Designing a minibinder against a bacterial Rrf2 family regulator

The starting design is a helical minibinder of 93 residues that rests its first two helices against the target, a bacterial Rrf2 family transcriptional regulator.

Target sequence: MRITKQEEYGLRCILQLAQNGTDSKTTVEIAAKEGLSMDYVTKLLILLRRHKIVESVRGVKGGYRLARNPEKITVGQVMRALGWSVLDESLCRHYPGKLDSCIHLQGCGIRPIWMKAAKMMYKLLDSTTLAGLLKEEGVITQELESKEA

Starting design: SSEEDYQIYKNLADYYENKANKAEAALKQELSEKELEELEDLIDVHLNDLDNLEAAVKASKELTDKQKKELKERIEEIKRRLEKAKKELKALQ

Backbone model:
């Protein structure tokens, strides 16, 4: 499993919006808080808007906000909007050894194990809401603050 | 101070003017259907950002009336350029 820069920062930006309730954040505010360029945040917002994870809001308090209640948005939905996949479909093409193609392309006994593991991971992510992620973050933060006291 | 706030807004206007320049330059090239879609998405995000920037300038308590007028006129010009680019883009689709 590999999490790219896009998935990591995209999820961070989404959590930032989820913490903001129904209020929106501007591109400038999102970029400043995460230490990202305006160009990069714009790229993330385009992906997230295209997949209806975020929506634009106009006016004095305009910007971007979650398109739906954070209880209704799963981490799996966000990760897929950001282009994440547990398994690369070209996996077998990357590991043919010294041959032109993998000799196991037909009847592979190994690929089903990876497919089952991927399916279980997607199921976990699809059962985890943004609201649930925020609740877990709050618990961890309270535990760290009590240990530092 | 009004000068610190003015400089922040000026830098943002510079940023979006550069984006308008790039959008206009891109339309002079032969673009694929995917590239036209991507350009439209960029323009839409930038137009929304400029609406919010204009509103923030109008609502500012730190900017002078002269500074507000200057920034508003500049932002409106950038928006007009991007709206024109969007119209041209739509004609290609």

On binder helix 1, Leu12 packs against target Val28, Tyr15 and Tyr16 lie against target Met38, and Tyr15 and Lys19 make polar contacts with target Asp39. Binder helix 2 meets target Ile46 with Leu42 and Val45, pairs Asp41, Asp44 and Asp51 with target Arg50, Arg49 and Arg58 respectively, and continues along the target loop around Val60. All structures here are computed, so every effect on binding is a prediction and not a measurement.

Q: In trial 1, is the D41Y/A59S variant predicted to gain or lose affinity compared with the starting design?

A: It is predicted to lose a great deal and is dropped. Binder Asp41 packs against target Ile46 and forms a salt bridge with Arg50, while binder Ala59 only grazes target Val60. The variant cannot be placed reliably on the target. Losing the salt bridge is a plausible cause, though the mutations are not tested separately.

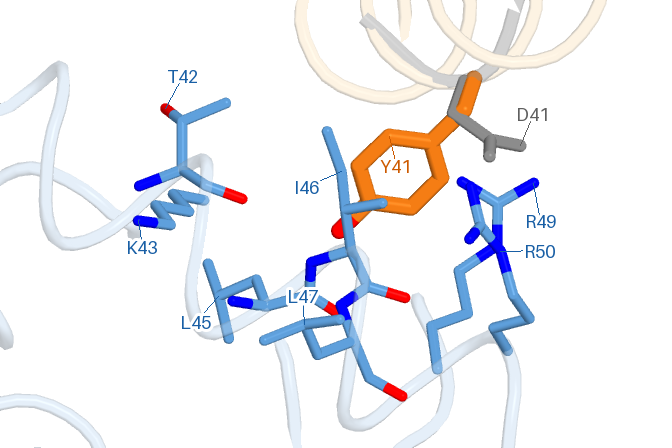
D41Y laid onto the earlier pose, with the old side chain gray, the new one orange and target residues, including Ile46 and Arg50, blue. In every panel, a dashed line is a polar contact in that particular model; the description keeps to bonds found in a majority of the models.

Q: Do the predictions make Y15F/L42D/D51E, in trial 2, worth pursuing for binding?

A: No, it is expected to bind far worse, and its position is uncertain. Phenylalanine lacks the hydroxyl that lets binder Tyr15 hydrogen-bond to target Asp39. L42D puts a charge where leucine meets the nonpolar target Ile46, and D51E lengthens the partner of target Arg58. Any of these could contribute.

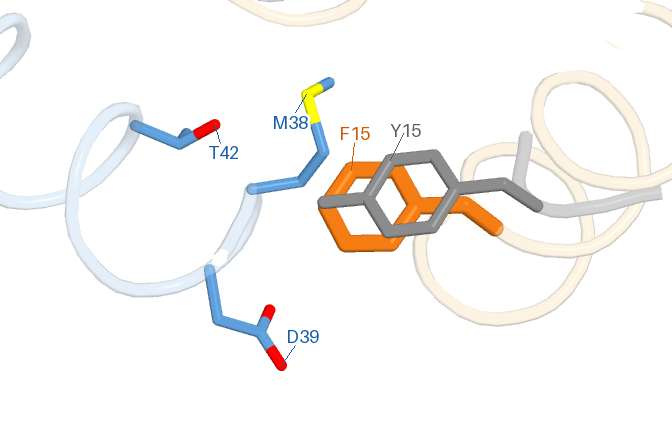
Y15F beside target Met38, Asp39 and Thr42.

Q: Which better describes V45A in trial 3: a stronger predicted binder than the starting design, or a weaker one?

A: A stronger predicted binder, and it becomes the best design so far. On helix 2, Val45 contacts target Thr42 and Ile46, whereas alanine keeps only Ile46. The contacts alone do not explain the gain. One possibility is that alanine suits a helix better than valine, which branches next to the backbone.

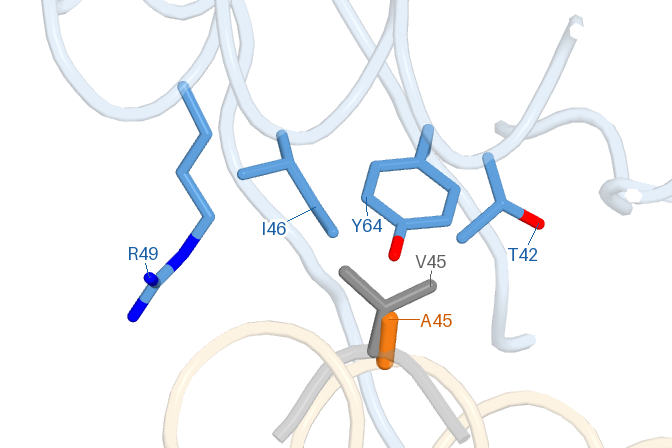
V45A with target Thr42, Ile46, Arg49 and Tyr64.

Q: In trial 4, does H46K gain or lose modelled affinity compared with the best design so far?

A: It loses modelled affinity, so binder His46 stays. The histidine only brushes target Thr42, while lysine both packs against it and hydrogen-bonds to it. These added contacts leave the loss unexplained, a reminder that touching more of the target need not help.

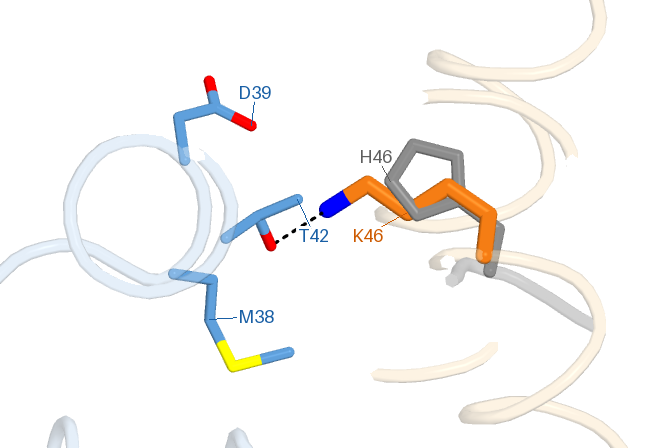
H46K near target Met38, Asp39 and Thr42.

Q: Does the Y15M/D41E/D49E variant of trial 5 look worth pursuing?

A: No, its predicted binding is much worse, with no dependable placement. Methionine cannot reproduce the hydrogen bonds from binder Tyr15 to the side chain and backbone of target Asp39. The other mutations keep their charge but lengthen the residues that meet target Arg50 and Thr27. The three effects cannot be separated here.

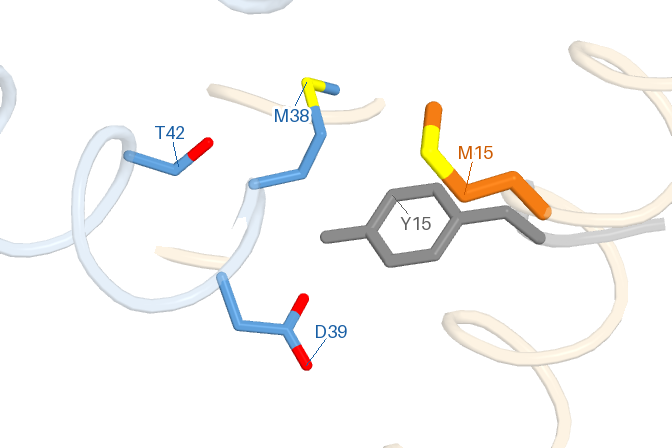
Y15M with target Met38, Asp39 and Thr42.

Q: In trial 6, is N48H/A56Q computed to be a stronger binder than the best design so far, or a weaker one?

A: It is computed to be stronger, and both mutations are carried forward. Binder Asn48 only skims the target's strands and loop, whereas histidine settles against Ser56, Val57 and Tyr64 and hydrogen-bonds to the Gly63 backbone. Binder Gln56 adds faint contact with target Thr26 and Val60. A ring filling space at position 48 seems the likelier cause, but it is not isolated.

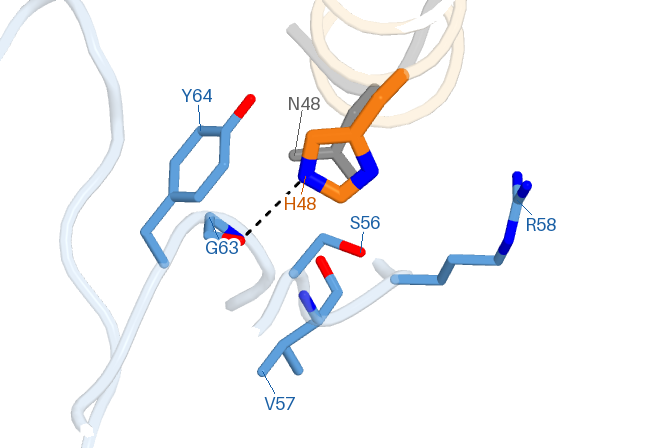
N48H among target Ser56, Val57, Gly63 and Tyr64.

Q: Is D41L/D49S/Q56D, in trial 7, expected to gain or lose affinity?

A: It is expected to lose heavily, and no trustworthy complex emerges. Leucine at binder position 41 cannot form the salt bridge with target Arg50, and serine may be too short to keep the hydrogen bond from binder Asp49 to target Thr27. Binder Gln56 has little contact to lose. None of these mutations is kept.

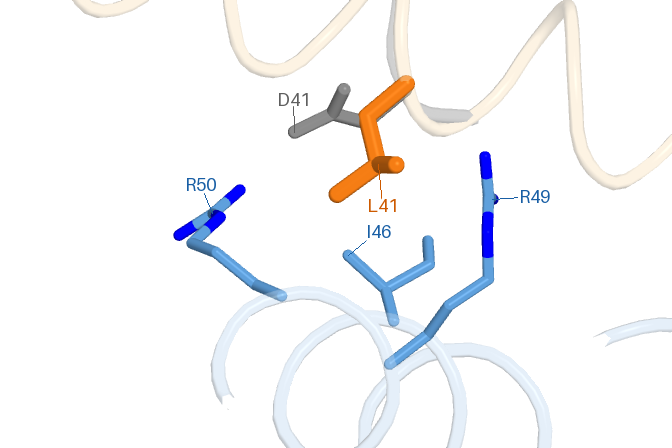
D41L laid onto the earlier pose, beside target Ile46, Arg49 and Arg50.

Q: Is E33Q/L53I/K66A, in trial 8, worth pursuing?

A: Not for binding, which is predicted to be about the same, so it is set aside. Binder positions 33 and 53 on helix 2 and 66 on helix 3 make no lasting contact with the target before or after. Binder Gln56 now rests against target Val60, without evident benefit.

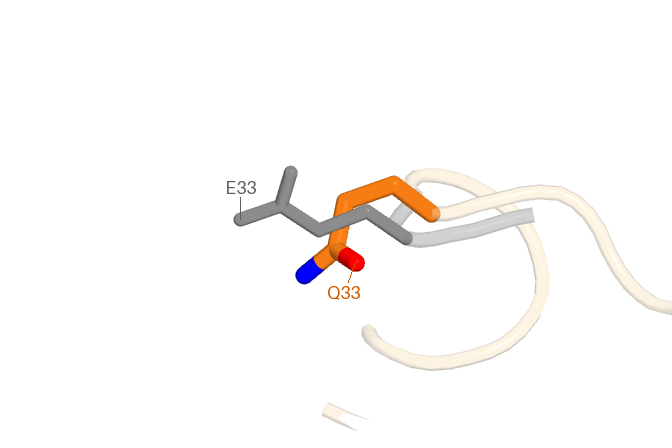
E33Q, with no target residue near enough to be drawn.

Q: Which better describes K19L/D41R in trial 9: a stronger or a weaker predicted binder?

A: A far weaker predicted binder, with no settled position, and it is discarded. Both mutations remove a salt bridge, from binder Lys19 to target Asp39 and from binder Asp41 to target Arg50. Arginine at position 41 would also face a like charge, so repulsion may add to the loss.

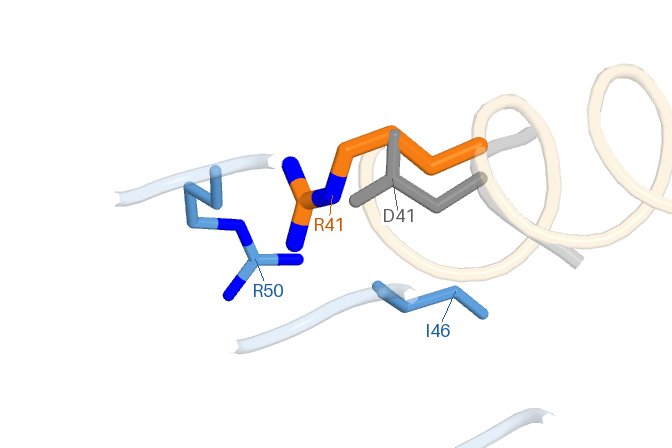
D41R laid onto the earlier pose, beside target Ile46 and Arg50.

Q: In trial 10, does Y15V/H48T/N52L raise or lower the computed affinity?

A: It lowers the computed affinity sharply and is rejected, with its placement unresolved. Small branched side chains replace the binder rings that meet target Met38 and Asp39 at one site and Ser56, Val57 and Tyr64 at another. Leucine also lacks the amide with which binder Asn52 can hydrogen-bond to the backbone of target Val57 and Gly59. Several anchors probably suffer at once.

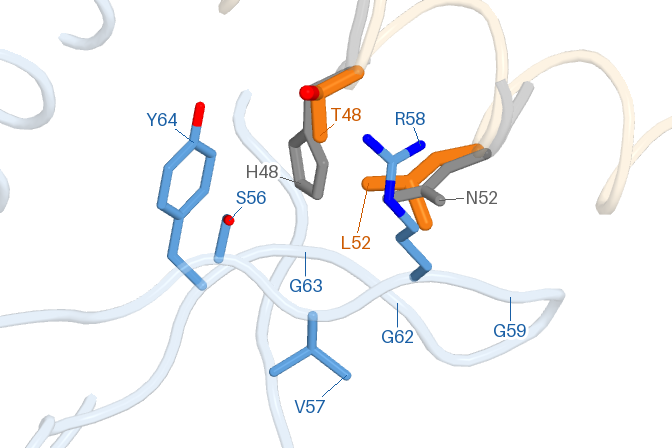
N52L and H48T laid onto the earlier pose, near target Val57, Gly59, Gly63 and Tyr64.

Q: Do the predictions support pursuing I8Y/A45F/H48F in trial 11?

A: Yes, it is predicted to bind better and becomes the best design so far. Where binder Ala45 reaches only target Ile46, phenylalanine also contacts Thr42, Leu45, Arg49 and Tyr64. Binder Phe48 lies against target Ser56, Val57 and Arg58, giving up histidine's contacts with Gly63 and Tyr64, while binder Tyr8 just grazes target Val28.

Elsewhere, binder Asp49 gains packing and a hydrogen bond with target Tyr64, and binder Asn52 shifts its packing from target Gly62 to Arg58. Binder Tyr16 and Asp41 lose touch with target Met38 and Ile46. Burial of nonpolar surface by the phenylalanines plausibly outweighs these losses, though no single mutation can take the credit.

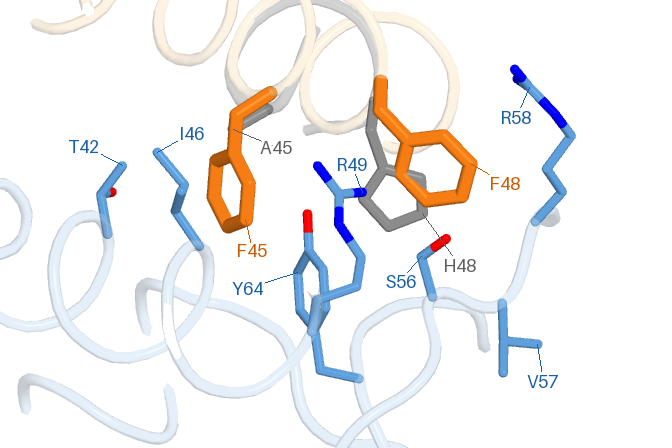
H48F and A45F with target Thr42, Ile46, Val57, Arg58 and Tyr64.

Q: In trial 12, is F45V/Q56M/K84E modelled as a stronger binder than the best design so far, or a weaker one?

A: It is modelled as much weaker and is not kept. Binder Val45 retains target Thr42 and Ile46 but misses Leu45, Arg49 and Tyr64, and binder Asn52 loses its hydrogen bond to target Val57. Binder Met56 meets target Val60 more loosely than glutamine, and position 84 stays out of contact. Helix 1 regains some packing, but losing the ring at 45 probably matters more.

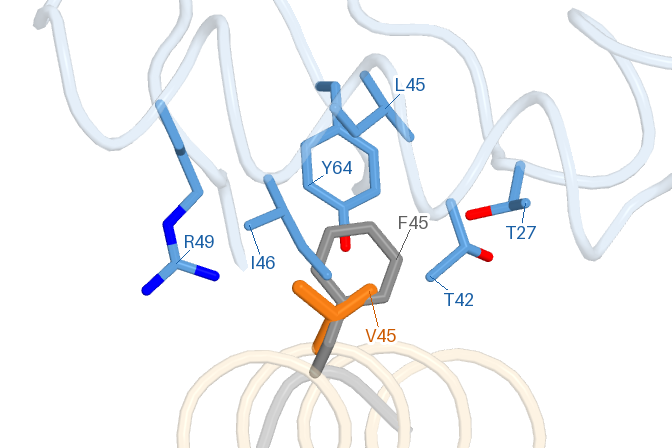
F45V among target Thr42, Leu45, Ile46, Arg49 and Tyr64.

Q: Does F45A/F48N, in trial 13, gain or lose predicted affinity?

A: It loses predicted affinity, so both phenylalanines stay. Binder Ala45 holds only target Ile46, binder Asn48 makes only glancing contacts, and binder Asp49 parts from target Tyr64. The drop is smaller than in trial 12, which fits the idea that valine suits position 45 less than alanine does, although the accompanying mutations differ.

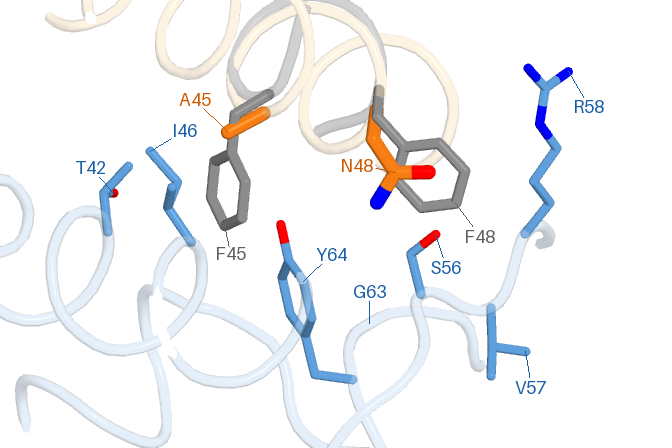
F45A and F48N near target Ile46, Ser56, Arg58 and Tyr64.

Q: Is D49E, in trial 14, worth taking further?

A: Not for binding, which is computed to be essentially unchanged, so binder Asp49 remains. Glutamate keeps the hydrogen bonds to target Thr27 and Tyr64 and the packing against Tyr64. The site appears to accept either acid, suggesting that the loss in trial 5 comes from its other mutations, though the surrounding design differs.

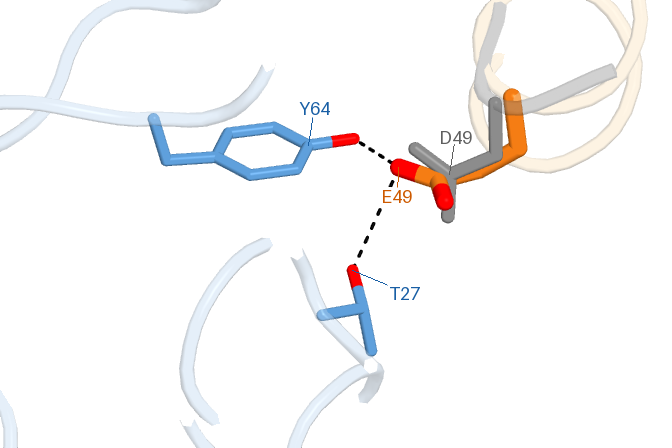
D49E with target Thr27 and Tyr64.

Q: Which better describes F48T/N52D in trial 15: a stronger or a weaker predicted binder?

A: A far weaker predicted binder, and it is dropped. Binder Thr48 contacts target Arg58, Gly63 and Tyr64 but leaves Ser56 and Val57. Binder Asp52 touches target Thr26 and lacks asparagine's hydrogen bonds to the Val57 and Gly59 backbone, while binder Gln56 and Ala59 lose target Val60. Aspartate's side chain cannot donate a hydrogen bond, which may loosen this end of the helix despite new contacts at binder Asp41.

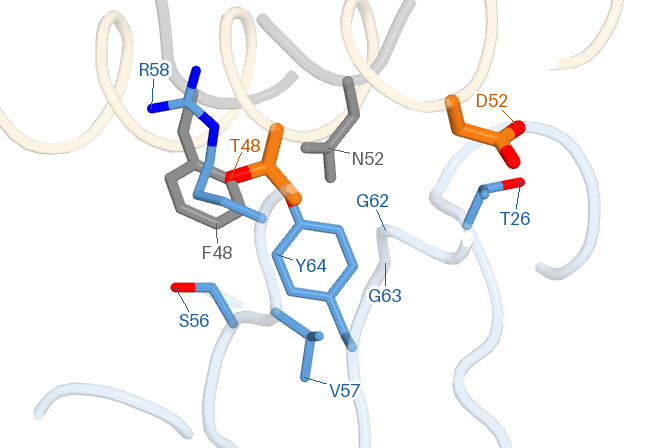
F48T and N52D with target Thr26, Val57, Arg58 and Tyr64.

Q: In trial 16, is L12R/L42T/F45E expected to gain or lose affinity?

A: It is expected to lose a great deal, has no reliable placement and is discarded. Charged residues replace binder Leu12, which lies against target Val28 and Met38, and binder Phe45, which covers the patch around target Leu45 and Ile46. Burying charge against such nonpolar surfaces is probably costly. Binder Leu42 makes only light contact beforehand.

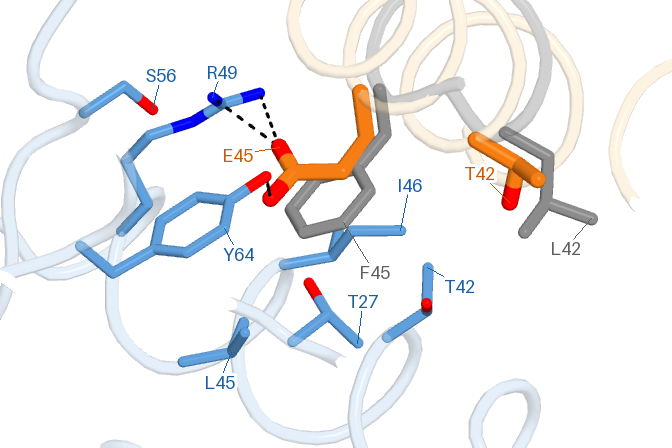
F45E and L42T near target Thr42, Leu45, Ile46, Arg49 and Tyr64.

The best design overall comes from trial 11. It differs from the start by I8Y/V45F/N48F/A56Q and is predicted to bind far better.

Final design: SSEEDYQYYKNLADYYENKANKAEAALKQELSEKELEELEDLIDFHLFDLDNLEAQVKASKELTDKQKKELKERIEEIKRRLEKAKKELKALQ

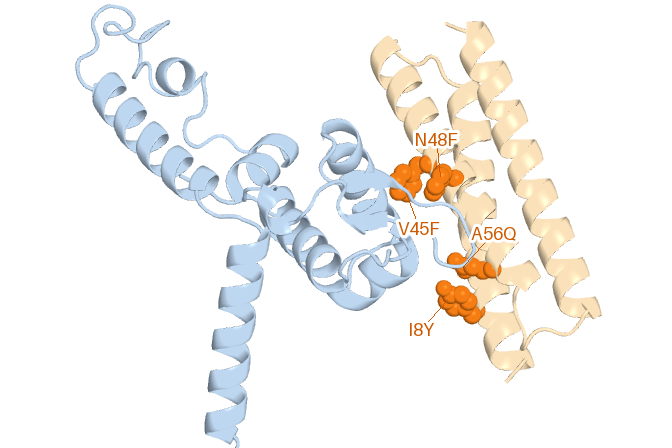
The final complex, with the target pale blue, the binder pale orange and the side chains that differ from the start as orange spheres.

For this target, the predictions favor aromatic side chains at the center of binder helix 2, with Phe45 spanning target Thr42, Leu45, Ile46, Arg49 and Tyr64, and a ring at 48 lying against target Ser56 and Val57. Beside them, binder position 49 takes either acid to meet target Thr27 and Tyr64, and Asn52 supplies an amide for the target's loop backbone. Binder Ala55, Gln56 and Ala59 gather around target Val60.

The favored design also keeps a nonpolar Leu12 against target Val28 and Met38, Tyr15 and Lys19 as partners for target Asp39, and acids at 41 and 51 facing target Arg50 and Arg58. Most of this evidence comes from combined mutations, so the share of each position is uncertain. The predictions argue against removing those polar partners, putting charge on the nonpolar patches, placing lysine at binder position 46, or using small branched side chains at 45 and 48.